# Antibody variants against a Vibrio ANR family transcriptional regulator

The target, an ANR family transcriptional regulator from Vibrio: MNFSYLKSASIACELEKQHDWSEACEAWQSAFALAKEGSPQAHWAHARFEFCLGRVRSRRQCPVLKKQDMWHKRRVSG

The starting Fv, with heavy (HC) and light (LC) chains each numbered sequentially: VH: QITLKESGPTLVKPTQTLTLTCTFSGFSFSSGVMIISWIRQPPGKALEWLASIFNSDLKLYNPSLKSRLTVTKDTSKNQVVLTMTNMDPVDTATYYCARYTRNGLAYWGQGTLVTVSS VL: DIQMTQSPSSLSTSVGDRVTITCRASQDVRRLVAWYQQKPGKAPKLLIYDASRLQSGVASRFSGSGSGTDFTFTISSLQPEDVATYFCQQSFYDPLTFGQGTKLEIK

The predicted pose of the binder on its target:
Amino acid sequence: MNFSYLKSASIACELEKQHDWSEACEAWQSAFALAKEGSPQAHWAHARFEFCLGRVRSRRQCPVLKKQDMWHKRRVSG
Amino acid sequence: QITLKESGPTLVKPTQTLTLTCTFSGFSFSSGVMIISWIRQPPGKALEWLASIFNSDLKLYNPSLKSRLTVTKDTSKNQVVLTMTNMDPVDTATYYCARYTRNGLAYWGQGTLVTVSS
Amino acid sequence: DIQMTQSPSSLSTSVGDRVTITCRASQDVRRLVAWYQQKPGKAPKLLIYDASRLQSGVASRFSGSGSGTDFTFTISSLQPEDVATYFCQQSFYDPLTFGQGTKLEIK
Repeated sequence: MNFSYLKSASIACELEKQHDWSEACEAWQSAFALAKEGSPQAHWAHARFEFCLGRVRSRRQCPVLKKQDMWHKRRVSG
Repeated sequence: QITLKESGPTLVKPTQTLTLTCTFSGFSFSSGVMIISWIRQPPGKALEWLASIFNSDLKLYNPSLKSRLTVTKDTSKNQVVLTMTNMDPVDTATYYCARYTRNGLAYWGQGTLVTVSS
Repeated sequence: DIQMTQSPSSLSTSVGDRVTITCRASQDVRRLVAWYQQKPGKAPKLLIYDASRLQSGVASRFSGSGSGTDFTFTISSLQPEDVATYFCQQSFYDPLTFGQGTKLEIK
């Protein structure tokens, strides 16, 4: 069992319930990074990340996009 | 102020069931992510994780002990209860409850020594 | 299960010395290693989390580093109050596992 994923996903779920969408994006990105590549957990974390990102009224407010997280930073940092 | 305290018997006979209660204050199950963990330490030995319970009621158990362990929570009393069946002298240890924060096991109870002997 | 192996098991050194303790995980645990201090008769106290991050209220002479399988905990200048046993712990996968401890003493 992936304890680290479960902890990060639990944080993300609570942030969603509080409508803290930017923080929820960050927590789901952390959960995604902790999950095994190609696993159901990774797919779920990615789907929830995208859901939360859609709820953010400005993409500039999402920490994942502004901080050039591992997903975005890897693609644009050349 | 965040506190946790373990309570229950300090002497248990072999084959009996141990029930320990963790009572906490300064935080609640309703105020975000909460993970309460049970960890034991035999005298002079390493710490051993037993179980964790999440505010969502997700429960994780050490596989080597899973058949003997049950963890439950009572949100109205701010309590978590650990039950361990078929106690043996090798289970003699100090038992801790602790809160797992995003940083780690940041808050620990004082521990309670449970001695298993005839 | 992920085994955490600490080295050394005990260490005796002088006030002011630099102390280094290592911890090796039997498989990749990313940066998900914490370090705890435990004094006799007391519960462990969290010092370092995520391999290198200092817990709030912990003295800056404590530090950590590493990722993957090899982790290091350092006390830059040993103080008398640092006499204790130190444990590493991984939180990547359950069961959560601890190193066997390093007992630190002053000469």

All structures and binding outcomes here are computed predictions, not laboratory measurements.

## CDR-L3 and the target's N-terminus

With the starting design as the baseline, what does LC D94T do?

Result: The mutation is predicted to be helpful. Aspartate lies against target M1, and their backbones share a hydrogen bond. Threonine keeps both interactions, bonds its hydroxyl to that same backbone and reaches target F3. LC S91 also gains a backbone bond with target S4. This design becomes the baseline.

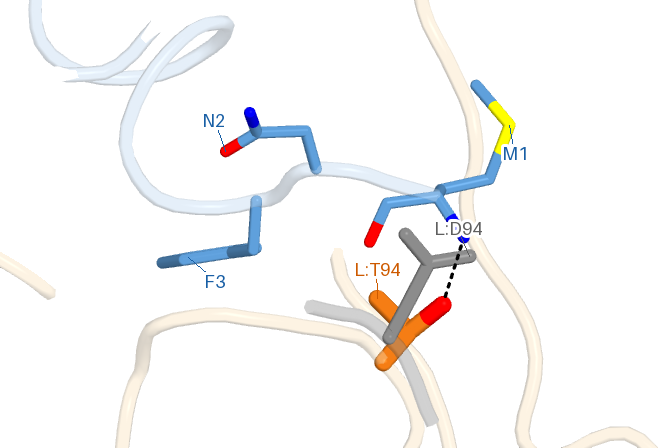
LC D94T beside target M1, N2 and F3, with the old side chain gray, the new one orange and target residues blue. Here and below, any dashes link polar atoms that lie close in one sampled model; the text goes by what most predictions agree on, which may be fewer bonds.

How does LC T94E fare at the same position?

Result: It comes out behind in the prediction. Glutamate still touches target M1 but loses the hydrogen bonds to it and the contact with target F3. The bond from LC S91 to target S4 goes too. A long, charged side chain probably disturbs the close pairing of backbones, and threonine stays.

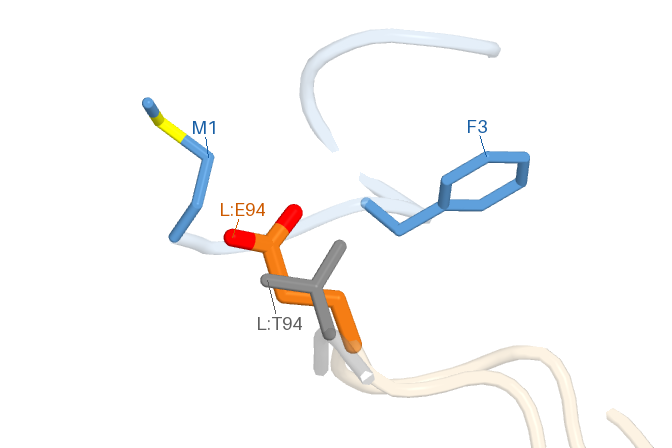
LC T94E with target M1 and F3.

What if glutamate replaces a nearby ring, in LC F92E?

Result: This is predicted to be harmful and is not kept. The backbone bonds to target F3 and S4 survive, glutamate adds a hydrogen bond to target S4, and LC R30 meets target L34. These gains do not explain the setback, though placing a charge near a hydrophobic leucine may be costly.

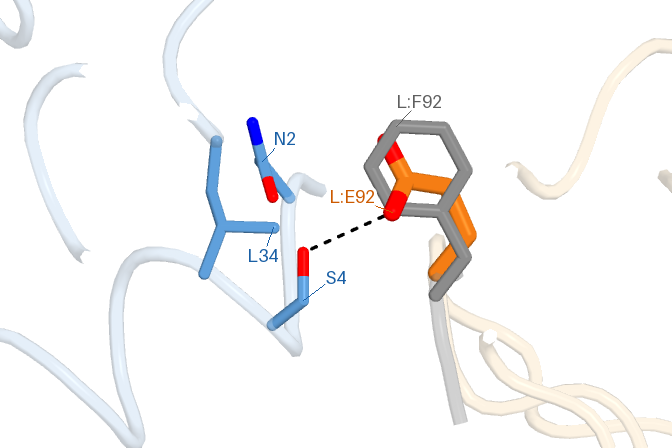
LC F92E with target N2, S4 and L34.

What happens with LC T94V, which trades a hydroxyl for a methyl group?

Result: The design falls far behind in the prediction. Valine retains the backbone bond to target M1 and the packing against target M1 and F3, but cannot make threonine's side-chain hydrogen bond. HC F54 also loses target F3, and LC Y93 loses target M1. Since the two side chains have similar shapes, the hydroxyl is probably what matters. The baseline keeps threonine.

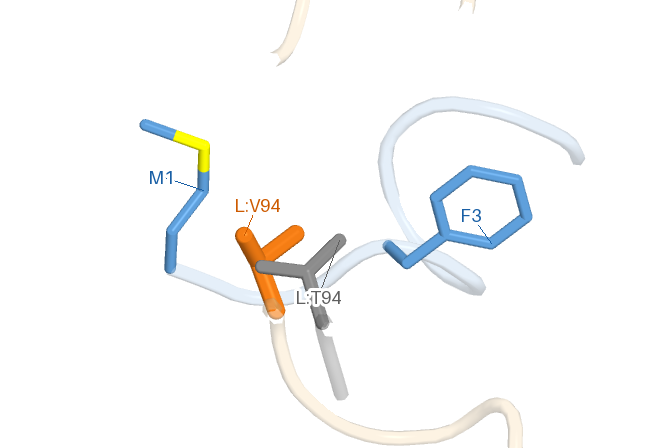
LC T94V next to target M1 and F3.

## Around target F3 and S4

What does a larger hydrophobic residue do in CDR-H2, as in HC L60F?

Result: It is predicted to be very harmful, so leucine remains. Both residues touch target M1, F3 and L6. Elsewhere, HC F54 gains contact with target K7, while LC S91 loses its backbone bond to target S4. The ring may nudge the target out of position, although the contacts alone hardly account for so large a drop.

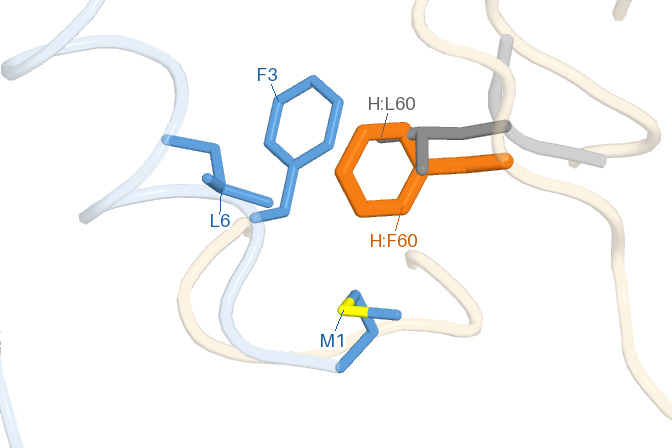
HC L60F with target M1, F3 and L6.

How do LC L32V and LC F92Y fare together?

Result: The pair comes out ahead in the prediction, and both join the baseline. In CDR-L1, leucine only grazes target S4 and L34, whereas the shorter valine settles against that serine. Tyrosine preserves the backbone bonds to target F3 and S4, rests against target L34 and hydrogen-bonds to its backbone. LC R30 gains a bond to the backbone of target A35. This design alone cannot separate the two mutations.

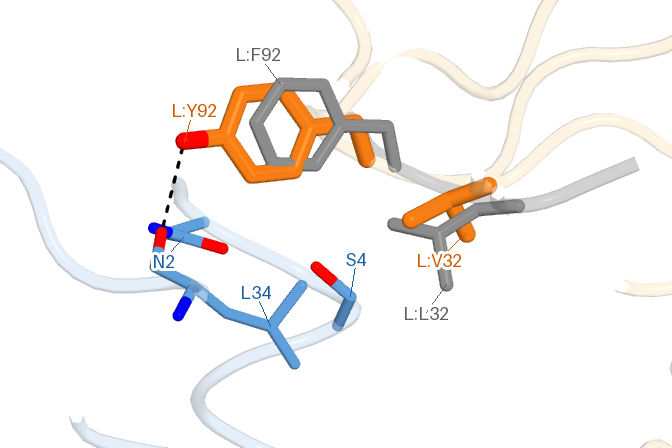
LC L32V and LC F92Y with target N2, S4 and L34.

## HC loops along the target's first helix

What is the effect of HC Y100D in CDR-H3?

Result: It is predicted to be helpful and is carried forward. Tyrosine lies against target F3 and K7. Aspartate still touches the phenylalanine and forms a salt bridge with the lysine. Pairing that positive charge appears to outweigh the loss of the ring and of the bond between LC R30 and target A35.

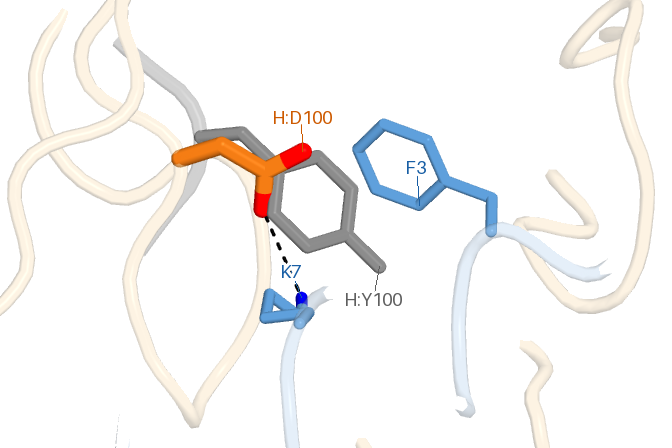
HC Y100D with target F3 and K7.

What follows from HC V33T in CDR-H1?

Result: The design is about level with the baseline in the prediction and is not adopted. Valine touches target S10, I11 and E14, while the similarly shaped but more polar threonine keeps only the serine and isoleucine.

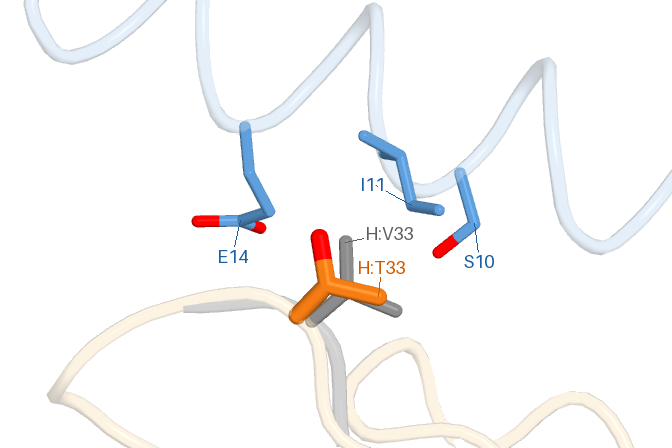
HC V33T with target S10, I11 and E14.

And what about the larger side chain of HC V33L?

Result: It is predicted to be harmless, with no gain, so valine stays. Leucine also holds target S10 and I11 and lets go of target E14, suggesting that this last contact contributes little.

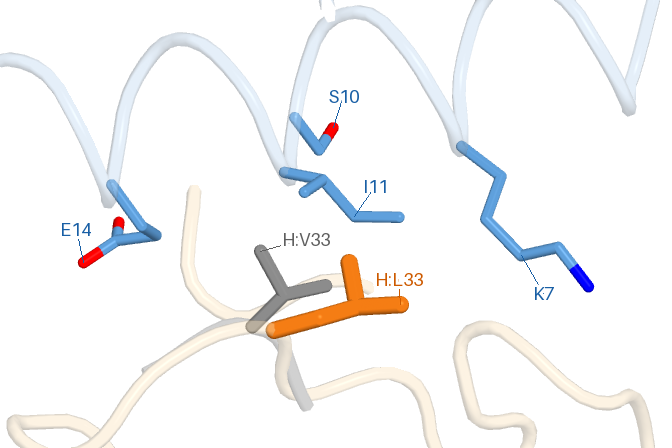
HC V33L with target K7, S10, I11 and E14.

How does a design carrying HC F54R and HC D100E compare?

Result: It comes out far behind in the prediction, and neither mutation is kept. In CDR-H2, phenylalanine covers target F3, L6 and S10. Arginine still touches target L6 and hydrogen-bonds to its backbone and to target S10, but gives up target F3. HC L58 and HC L60 both lose target L6. Glutamate keeps the salt bridge to target K7 and lies against target F3 and K7. Disrupted hydrophobic packing is a plausible cause, though this design isolates neither mutation.

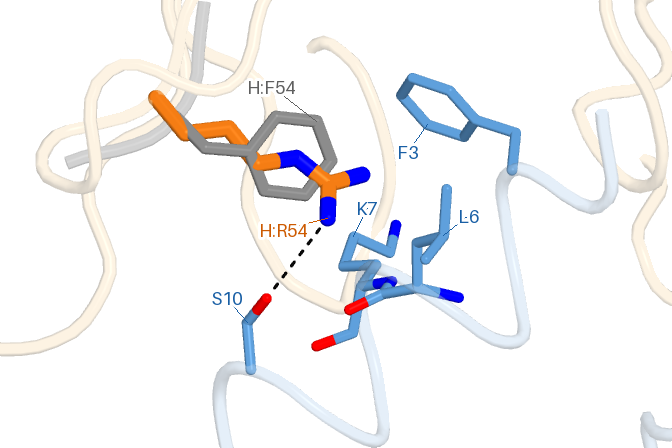
HC F54R with target F3, L6, K7 and S10.

## Target K7 and the rim of the interface

What does LC R30V do in CDR-L1?

Result: The prediction is essentially unchanged, and the baseline stands. Arginine hydrogen-bonds to the backbone of target A33, whereas valine finds no lasting contact. HC V33 also loses target S10. Both interactions seem dispensable.

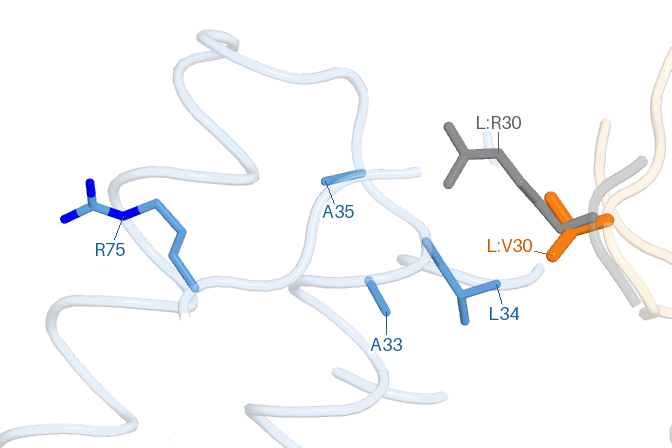
LC R30V with target A33, L34, A35 and R75.

How does HC D100E fare on its own?

Result: It is predicted to be harmless, but no better, so aspartate stays. The longer acid keeps the target F3 contact and the salt bridge to target K7, and adds packing against that lysine. The earlier pair's large drop therefore points to HC F54R, alone or in combination with the glutamate.

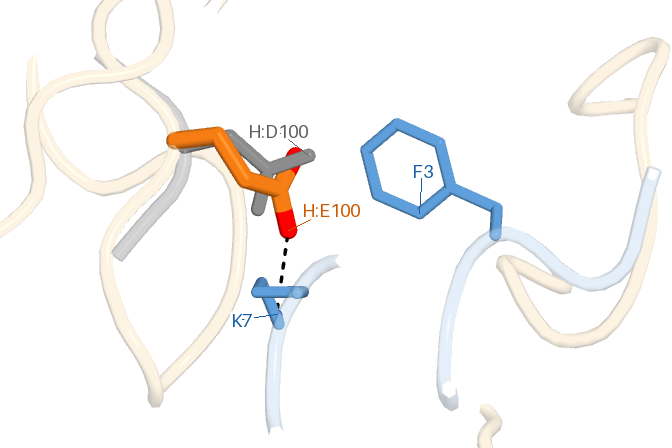
HC D100E with target F3 and K7.

What happens when HC G104E is combined with LC R30K?

Result: The pair comes out about even in the prediction and is set aside. In CDR-H3, glycine scarcely reaches target K7, while glutamate forms a salt bridge with it. LC K30 only brushes target A33, losing arginine's hydrogen bond. The effects may cancel, or another acid may add little when HC D100 already pairs with target K7.

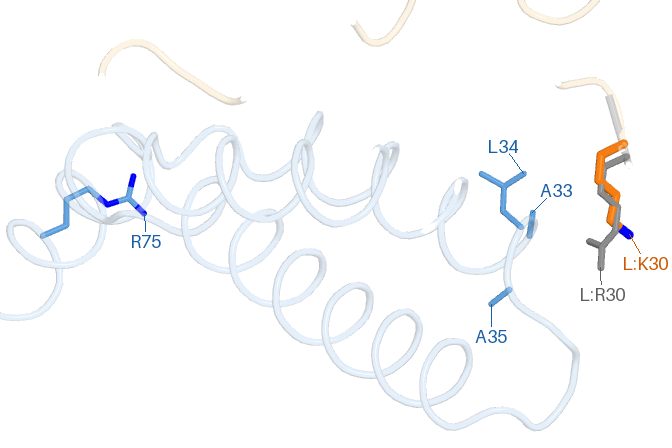
LC R30K with target A33, L34, A35 and R75.

What if LC Y92F restores the original ring?

Result: The reversal is predicted to be harmless, and the baseline keeps tyrosine. Phenylalanine loses the hydrogen bond to the backbone of target L34 but still rests against that residue, and its backbone bonds to target F3 and S4 persist. The hydroxyl thus seems to matter little, which suggests that LC L32V supplies much of the earlier joint gain.

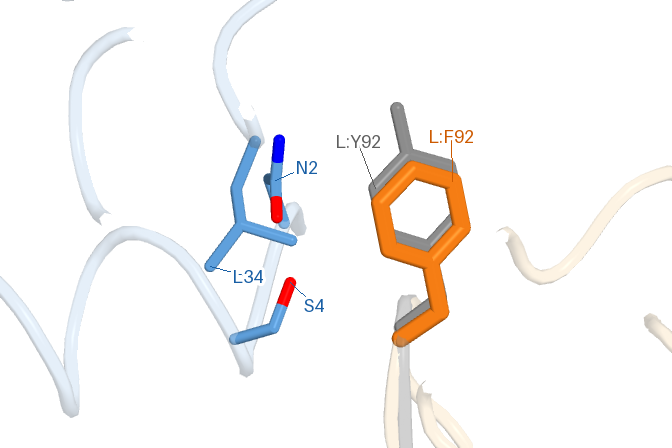
LC Y92F with target N2, S4 and L34.

What does an uncharged polar side chain do in HC G104Q?

Result: Its predicted effect is neutral, and it is not retained. Like glycine, glutamine makes only glancing contact with target K7, so the position appears to have room to spare.

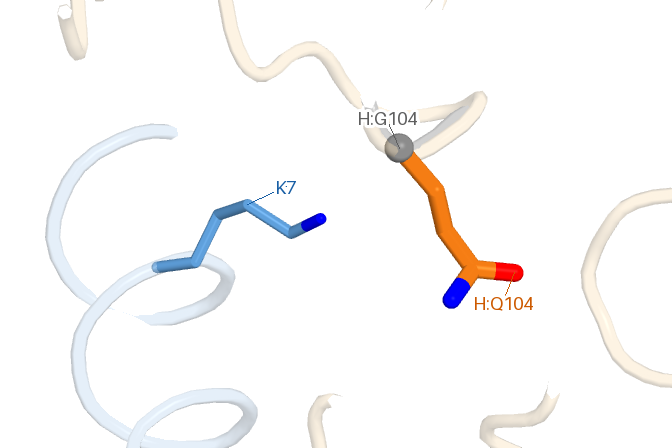
HC G104Q with target K7.

How do HC G32Y and HC I35L fare together in CDR-H1?

Result: They come out neither ahead nor behind in the prediction, leaving the baseline as it is. Glycine skims target E14 and Q18, and tyrosine, for all its size, skims only the former. Leucine keeps isoleucine's contact with target K7 and also reaches target F3, with no evident net benefit to the pair.

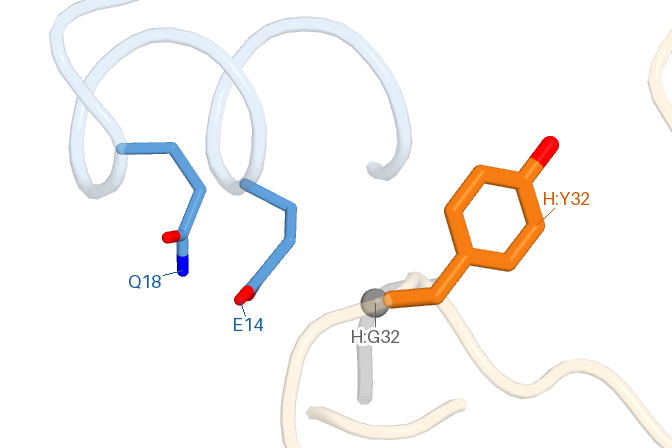
HC G32Y with target E14 and Q18.

## The whole interface

The best design carries LC L32V, LC F92Y, LC D94T and HC Y100D. It comes out far ahead of the start in the prediction, and its interface is modelled with confidence.

Its sequence: VH: QITLKESGPTLVKPTQTLTLTCTFSGFSFSSGVMIISWIRQPPGKALEWLASIFNSDLKLYNPSLKSRLTVTKDTSKNQVVLTMTNMDPVDTATYYCARDTRNGLAYWGQGTLVTVSS VL: DIQMTQSPSSLSTSVGDRVTITCRASQDVRRVVAWYQQKPGKAPKLLIYDASRLQSGVASRFSGSGSGTDFTFTISSLQPEDVATYFCQQSYYTPLTFGQGTKLEIK

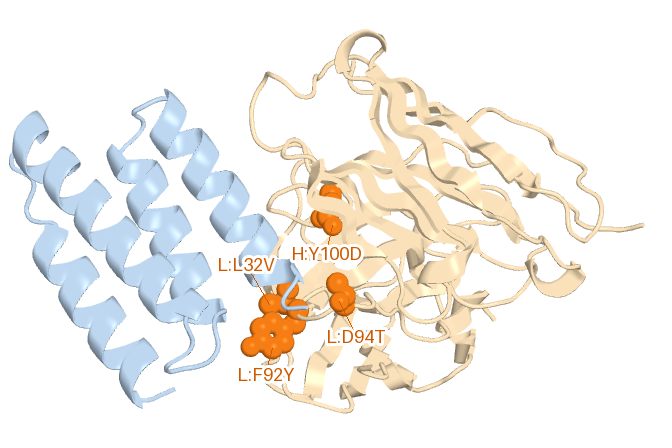
The final complex, with the target pale blue, the binder pale orange and side chains that differ from the start as orange spheres.

What does this target want from a binder? The predictions favor a CDR-L3 whose backbone, at LC 91, 92 and 94, pairs with the target's N-terminus. LC 94 does best as threonine, apparently because it is compact and can donate a hydrogen bond. Valine suits LC 32, beside target S4, and either tyrosine or phenylalanine suits LC 92.

On the HC side, they favor aspartate or glutamate at HC 100 to meet target K7, with HC F54, L58 and L60 forming a hydrophobic surface for target F3 and L6. HC 33, HC 104 and LC 30 tolerate the substitutions tried without a predicted gain.

The predictions argue against valine or an acid at LC 94, glutamate at LC 92, phenylalanine at HC 60 and probably arginine at HC 54. At LC 92 and HC 54, new hydrogen bonds from a charged side chain appear to be a poor exchange for an aromatic ring.